Our target is a DUF2771 domain-containing protein from Streptomyces, with this sequence: MTAALISRAKGRRAAAAIGAVSLGLLTLSACEKPTELATVTVGSTTLTSEAIPGCDGNGEALSQKQIASCVSQEGGKSVEVHAGEKVRIGVDPAVAKAGWYVVAGDPVLRAPSNDTYRTFDADKLFQRTNPQTGQVSYLKEVTLLIGKLAKGQGQGTETMWHFQLKAKD

And here is our starting design, a minibinder of 66 residues: DEEEEERAFLLRFKRYFKELEEEGKLPEILKDPEIREKFQQFLQNPDSFSRKEAIVLFIYFLGNYQ

Modelled complex:
């Protein structure tokens, strides 16, 4: 095994190099997995957010317990909104392809959207009409909940995001 | 005042669901029997639901929307 002795020394360096490259490749693959994002734009301000903590099903629908927890979580990035402004809600292309919806205390979209963005008049997001009296009131703050439809695993919501809109004026 | 706001909130969800029913979309959306039962309970007595419970129910509805 005279060639093996030389090959062992060379092989140890080659094995170490191969091992290091393999580890690096595995690490890069894990780090490169896309993070799905939602955005809210008001005037010149754009907020970008990842899913609510614990509210990314990663290809599977969230359970009832997870959804209840996600709805209850406070926080999220906030932006001030003036009367007459537009609120643009945007999502990554994969989210648009799956379909997405918005809840702002009320259903904002009657059906899920496949568009990469939708624009809303701010007044419509803050305005509330009492169905019995017809009285109109305006909220001071609105939580936007955005949900991505689950695919390939049955029905439901796969991922949720939230933002806070704060009325000014 | 807070009680009136809570009731108005719940009634807006009820109105939304009634509009879907009038459009003929409601039966196809509620395929899960457990979710359908909770939805019917909400329509019959919305005041028995908290704000959070109504939102959770609504999110299940939206997640099952065709």

Let's walk around the site. The binder's first helix lies along target loops carrying Gly105, Asp106, Pro107, Arg110 and Pro131. Its fourth helix runs from the target's helical Gln64, Ile67, Ala68 and Val71 across to Tyr101 and Val103 on a strand. Every structure and outcome here is a computed view of the interface, with no laboratory measurement behind it. We compare each mutant with the best design so far, which I'll call the reference.

We begin with tyrosine in place of Arg51. If we make this replacement, the binder is predicted to bind far worse. The arginine, on helix four, has no steady partner, and the tyrosine only grazes target Gly105. But binder Lys52 loses target Ala68 and Ser72, and binder Phe13 leaves Gly105, so the damage may be indirect.

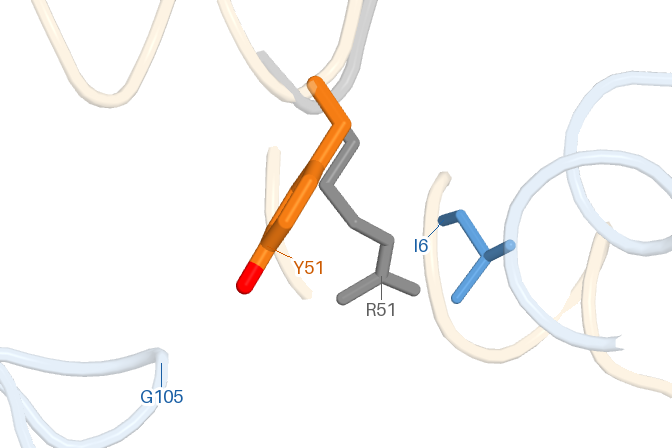
Tyrosine in place of Arg51, with the old side chain gray, the new one orange, and target Ile6 and Gly105 blue. In every panel, a dashed line is a polar contact in that particular model; a bond that most other predictions lack is treated as absent in the text.

With serine in place of Glu5 and arginines in place of Glu19 and Glu23, the modelled complex holds together less tightly than the reference. Position 5 makes no lasting contact either way. Glu19 and Glu23, however, give up salt bridges to target Arg110. Putting positive charges near that arginine is the likely problem, though these replacements aren't separated.

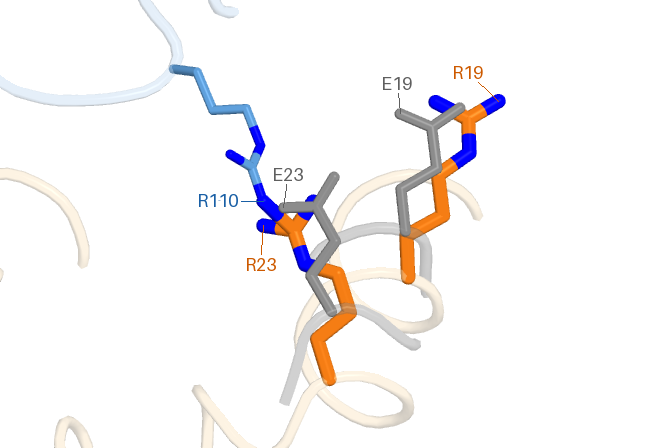
Arginines in place of Glu19 and Glu23, with target Arg110.

Now the change is serine in place of Arg12, and the predicted effect is a looser hold. From helix one, the arginine forms a salt bridge with target Asp106 and lies against Arg128 and Pro131. Serine, short and uncharged, only brushes this surface, which suggests that reach, charge or both matter.

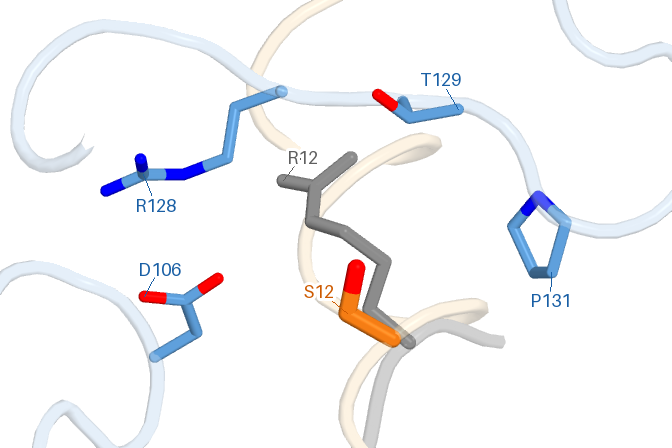
Serine in place of Arg12, with target Asp106, Arg128, Thr129 and Pro131.

With leucine in place of Tyr60, the interface is expected to become neither stronger nor weaker. The tyrosine, on helix four, touches target Gln64 and Ile67 and hydrogen bonds to the Gln64 backbone. Leucine keeps only the packing against Gln64, so that bond seems dispensable. The reference stays.

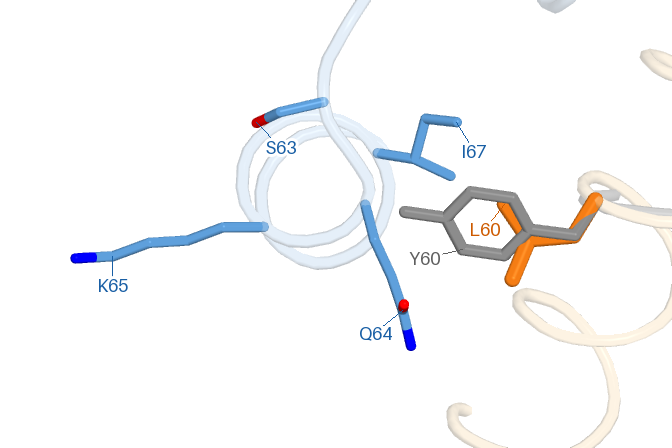
Leucine in place of Tyr60, with target Gln64 and Ile67.

When we put methionine in place of Leu62, predicted binding is enhanced. Near the end of helix four, leucine rests on target Tyr101. Methionine keeps that contact and also reaches Arg110, Ala111 and Pro112, probably because its longer, flexible chain can follow the target loop. Binder Leu20 also meets Arg110, and binder Tyr16 bonds to the target's Leu109 backbone, although some packing elsewhere is lost. This mutant becomes our reference.

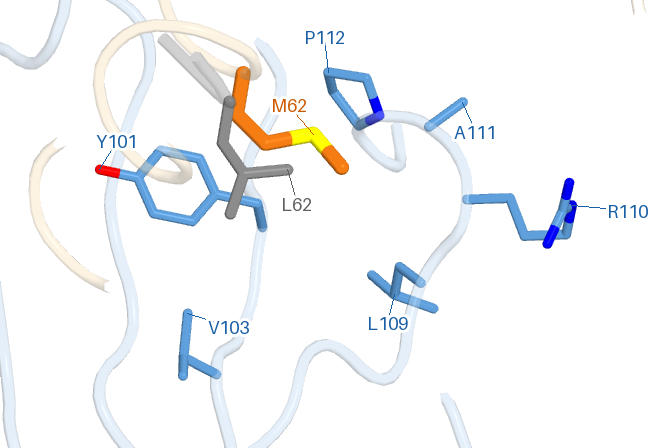
Methionine in place of Leu62, with target Tyr101, Arg110, Ala111 and Pro112.

Leucine in place of Ile59 is computed to be affinity-reducing. Both isomers sit against target Ile67, Tyr101 and Met160. Nearby, binder Val56 regains target Ala68, while binder Met62 slips off Arg110. My inference is that this hydrophobic patch is sensitive to shape, down to where a side chain branches.

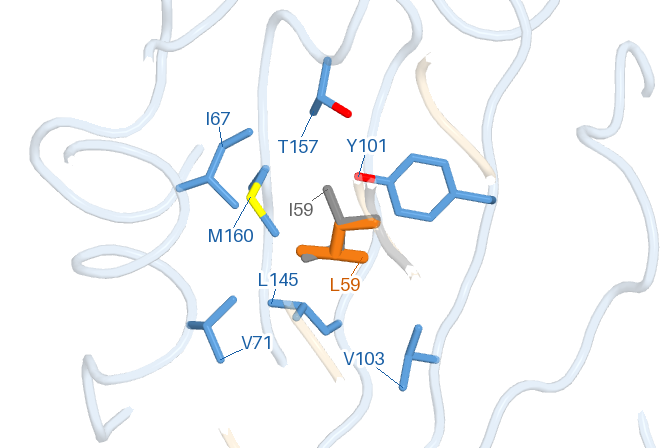
Leucine in place of Ile59, with target Ile67, Tyr101 and Met160.

If we put glutamine in place of Glu4, the binder is expected to bind about equally well. The glutamate's hydrogen bond to target Asn130 disappears, and glutamine finds no steady partner. Out at the start of helix one, where water can compete, that bond may be worth little. We keep Glu4.

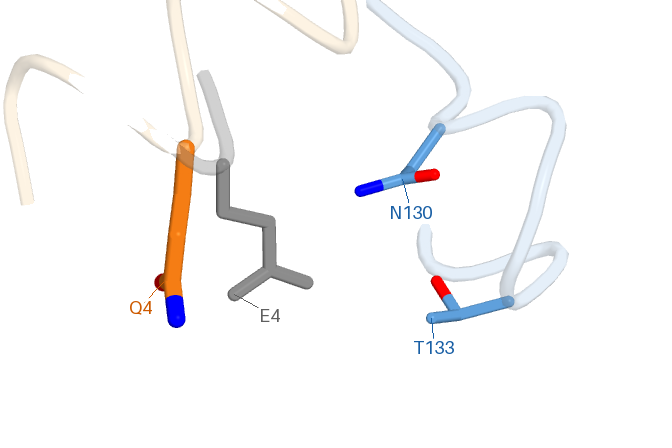
Glutamine in place of Glu4, with target Asn130 and Thr133.

Take threonine in place of Glu19, lysine in place of Glu23 and valine in place of Gly63. This complex is predicted to be far less tight than the reference. The salt bridges to target Arg110 go. Valine touches target Leu149 and Gly156, but glycine's backbone hydrogen bond to Gly156 is gone, and helix four loses packing on target Ile67 and Met160. Added bulk may be displacing the helix, though we can't divide the blame.

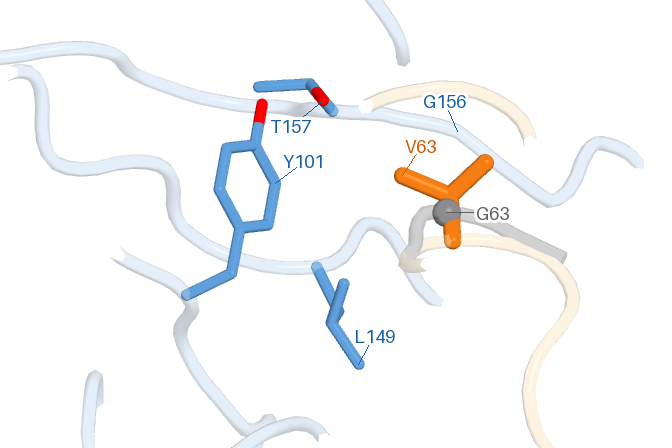
Valine in place of Gly63, with target Tyr101, Leu149, Gly156 and Thr157.

Our next change is leucine in place of Arg12, and the modelled hold is looser. Leucine still lies against target Asp106, Arg128 and Pro131, but it cannot form the salt bridge to Asp106. Taken with the serine mutant, this suggests that filling the space is insufficient and the positive charge matters, even with target Arg128 close by.

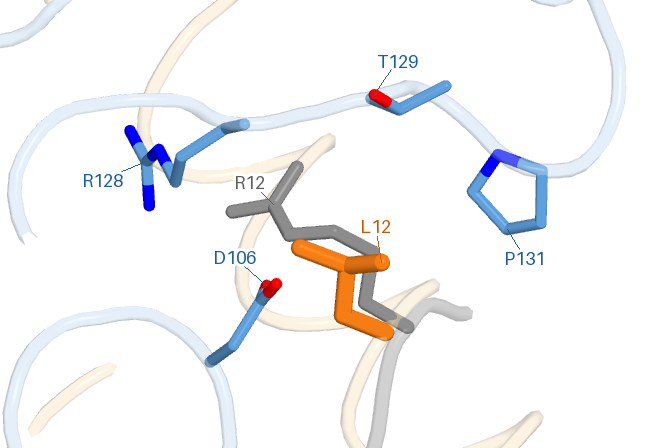
Leucine in place of Arg12, with target Asp106, Arg128 and Pro131.

With tyrosine in place of Glu19, the predicted interface becomes weaker. Tyrosine leans on target Arg110 and hydrogen bonds to it, but the salt bridge is lost, and binder Arg12 and Phe13 stop packing against target Asp106. A neutral partner for Arg110 seems a poor substitute for an acidic one.

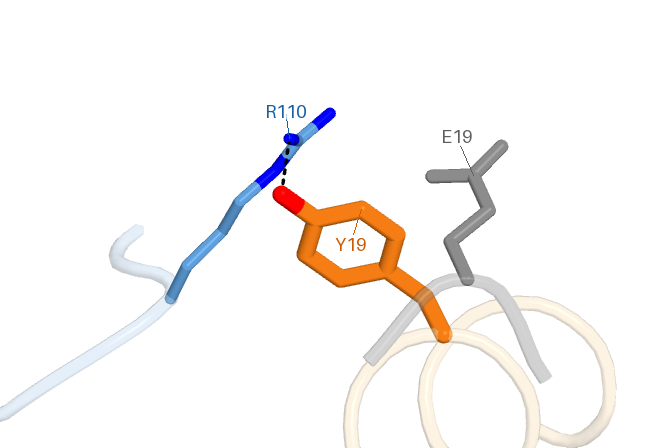
Tyrosine in place of Glu19, with target Arg110.

After we put leucine in place of Tyr16, computed binding is essentially unaltered. Leucine preserves the contact between helix one and target Pro107 and Arg110, while giving up the hydrogen bond to the Leu109 backbone. Covering that surface may be this position's main job. The reference keeps its tyrosine.

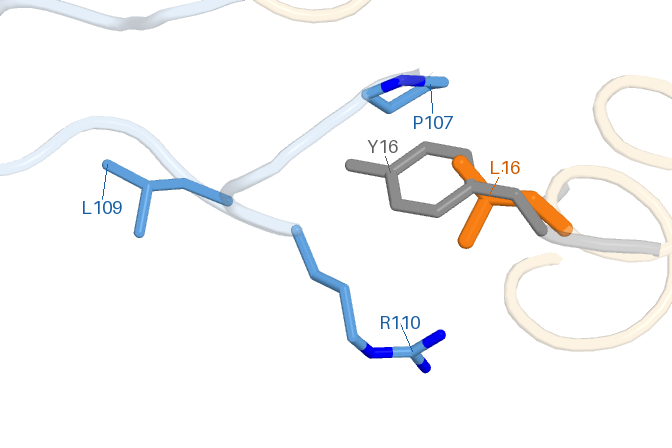
Leucine in place of Tyr16, with target Pro107, Leu109 and Arg110.

Aspartate in place of Glu4, asparagine in place of Phe13 and tyrosine in place of Glu23 together reduce predicted affinity. Aspartate scarcely reaches target Asn130, asparagine keeps target Pro107 but loses Asp106, and tyrosine offers nothing for the lost Arg110 salt bridge. Since position 4 tolerates glutamine, I suspect the other two replacements, but neither is tested alone.

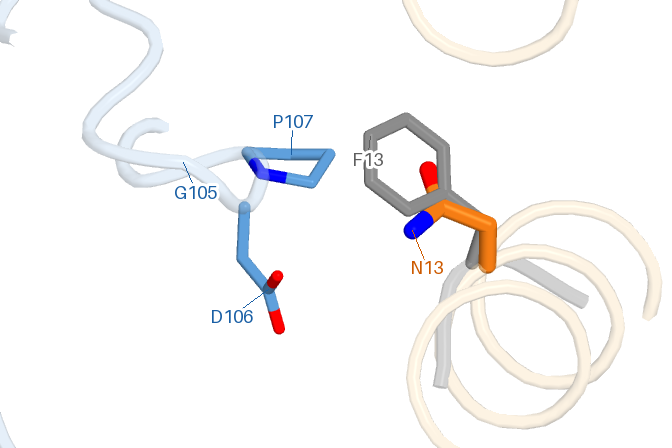
Asparagine in place of Phe13, with target Gly105, Asp106 and Pro107.

If we put histidine in place of Lys14, the binder is predicted to bind better. Neither residue, on helix one, steadily touches the target, so direct contacts don't explain this. Elsewhere, binder Phe13 picks up target Gly105 and binder Met62 picks up Leu109, while binder Val56 loses Ile67. A small shift in seating is possible. We carry His14 forward alongside Met62.

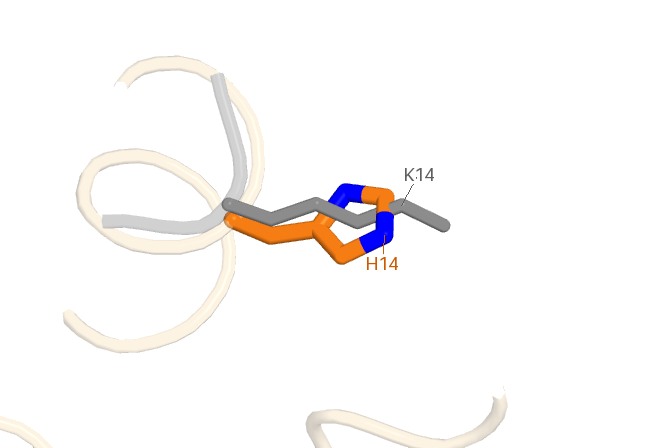
Histidine in place of Lys14, with no target residue near enough to draw.

With asparagines in place of Phe9 and Tyr60, and serine in place of Arg12, the modelled complex is far less tight than the reference. Asn9 stays against target Gly105 and hydrogen bonds to Arg128, and Asn60 trades packing on target Gln64 for a hydrogen bond. Serine touches target Asp106 without a salt bridge, and loses Arg128 and Pro131. The new bonds apparently can't cover those losses.

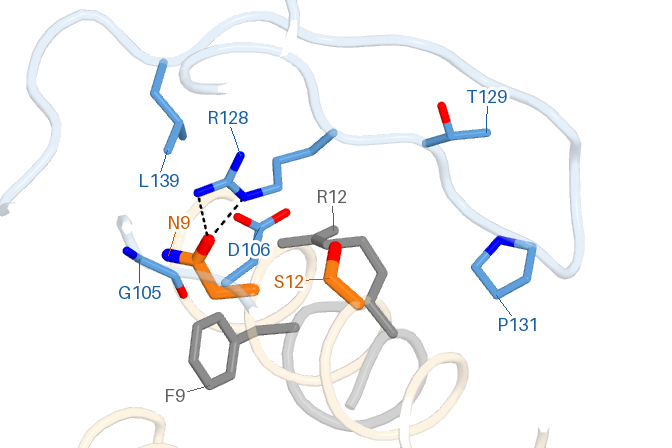
Serine in place of Arg12 and asparagine in place of Phe9, with target Gly105, Asp106, Arg128 and Pro131.

Now the change is asparagines in place of Phe9 and Tyr60, with glutamine in place of Tyr16. The predicted hold is neither tighter nor looser. Asn9 hydrogen bonds to target Asp106 and the Gly105 backbone, and Asn60 to target Gln64. Glutamine loses target Arg110 but keeps Pro107 and the Leu109 backbone bond. Arg12 is intact here, which points to its loss as a major problem in the previous mutant. The reference stands.

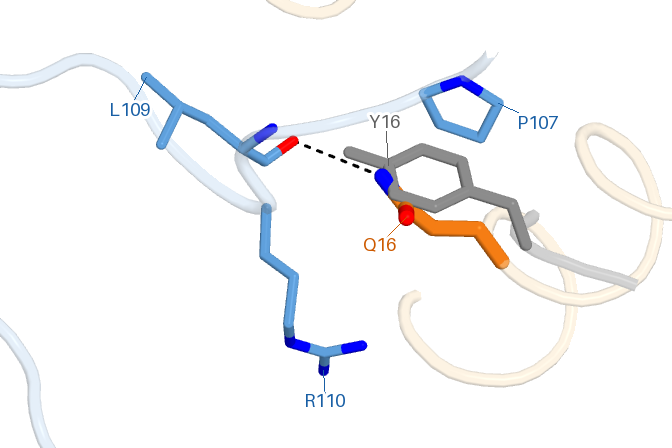
Glutamine in place of Tyr16, with target Pro107, Leu109 and Arg110.

With asparagine in place of Phe9, alanine in place of Arg12 and phenylalanine in place of Tyr16, the interface is expected to weaken. Asn9 bonds to target Arg128, and phenylalanine keeps tyrosine's packing without its hydrogen bond. Alanine only skims target Asp106 and Pro107. Given the single replacements at position 12, the missing arginine is the likeliest cause.

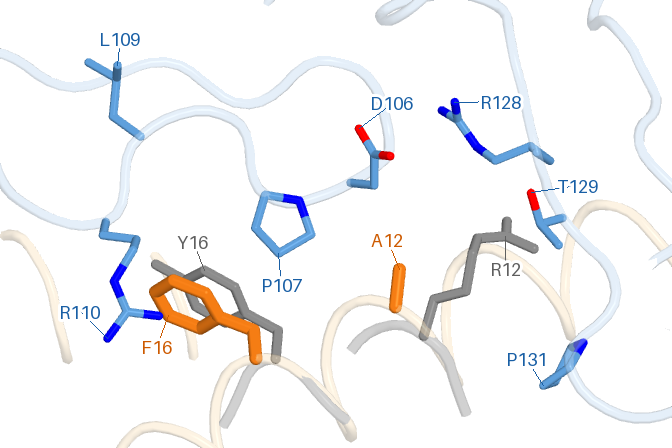
Alanine in place of Arg12 and phenylalanine in place of Tyr16, with target Asp106, Pro107 and Arg110.

When we put asparagine in place of Phe9, isoleucine in place of Val56 and histidine in place of Phe58, computed binding is enhanced. Where Phe9 simply rests on target Gly105, asparagine hydrogen bonds to that backbone and to Asp106. The larger isoleucine settles on Ala68, in a target helix that valine only grazes. Histidine keeps a ring against target Val103 and Pro107. Binder Arg7 also gains a hydrogen bond to target Gln132. All three replacements enter the reference, and we can't credit any one alone.

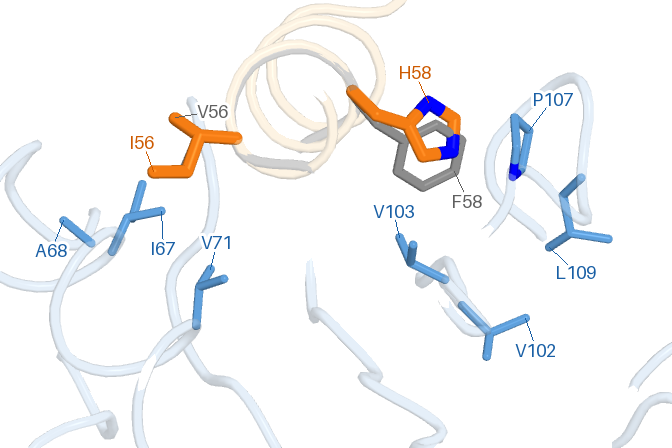
Histidine in place of Phe58 and isoleucine in place of Val56, with target Ala68, Val71, Val103 and Pro107.

Isoleucine in place of Ala8 is predicted to be affinity-neutral. Either side chain sits against target Asn130, so the extra bulk finds no new partner. Binder Glu4 loses its bond to Asn130 and binder Glu5 its packing on target Arg128, at little apparent net cost. Alanine stays.

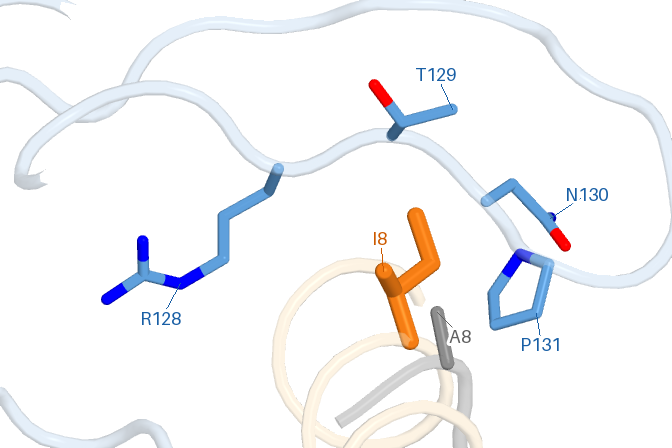
Isoleucine in place of Ala8, with target Arg128, Asn130 and Pro131.

If we put glycine in place of Asp1, the binder is expected to bind about as well as before. Neither residue engages the target from this loop at the tip of the chain, which probably explains the indifference. The reference is unchanged.

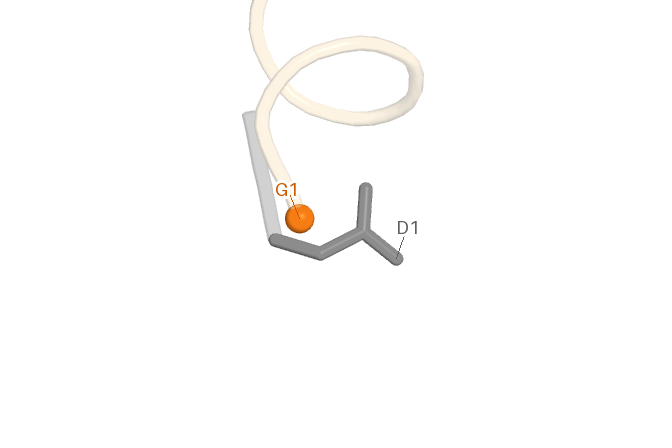
Glycine in place of Asp1, with no target residue near enough to draw.

That leaves the design carrying Asn9, His14, Ile56, His58 and Met62 as our best overall. It is predicted to bind far better than the start, and its interface is modelled with confidence. Here is its sequence: DEEEEERANLLRFHRYFKELEEEGKLPEILKDPEIREKFQQFLQNPDSFSRKEAIILHIYFMGNYQ

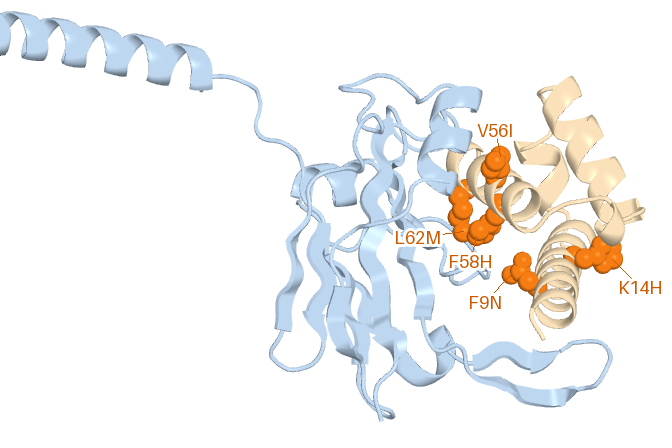
The whole final complex, with the target pale blue, the binder pale orange and the side chains that differ from the start as orange spheres.

So what does this target want from a binder? On helix one, the predictions favor arginine at 12, facing target Asp106, and acidic residues at 19 and 23, near target Arg110. The evidence for 23 comes only from combined replacements, and the Glu19 salt bridge isn't steady in the final model. Position 16 covers target Pro107 with several kinds of side chain, while Phe13 and a hydrogen-bonding Asn9 fit the same loop. Histidine at 14 is favored, apparently indirectly.

On helix four, the predictions favor well-shaped hydrophobic side chains: isoleucine at 59 against target Ile67, Tyr101 and Met160, and methionine at 62 reaching the target loop from Leu109 to Pro112. Ile56 and His58 are supported as a group with Asn9, and glycine at 63 allows a backbone bond to target Gly156.

Binder positions 1, 4, 8 and 60 look forgiving of the replacements tried. What the predictions advise against is removing Arg12, neutralizing or reversing the charges facing target Arg110, putting leucine at 59 or tyrosine at 51, and, less certainly, adding bulk at 63.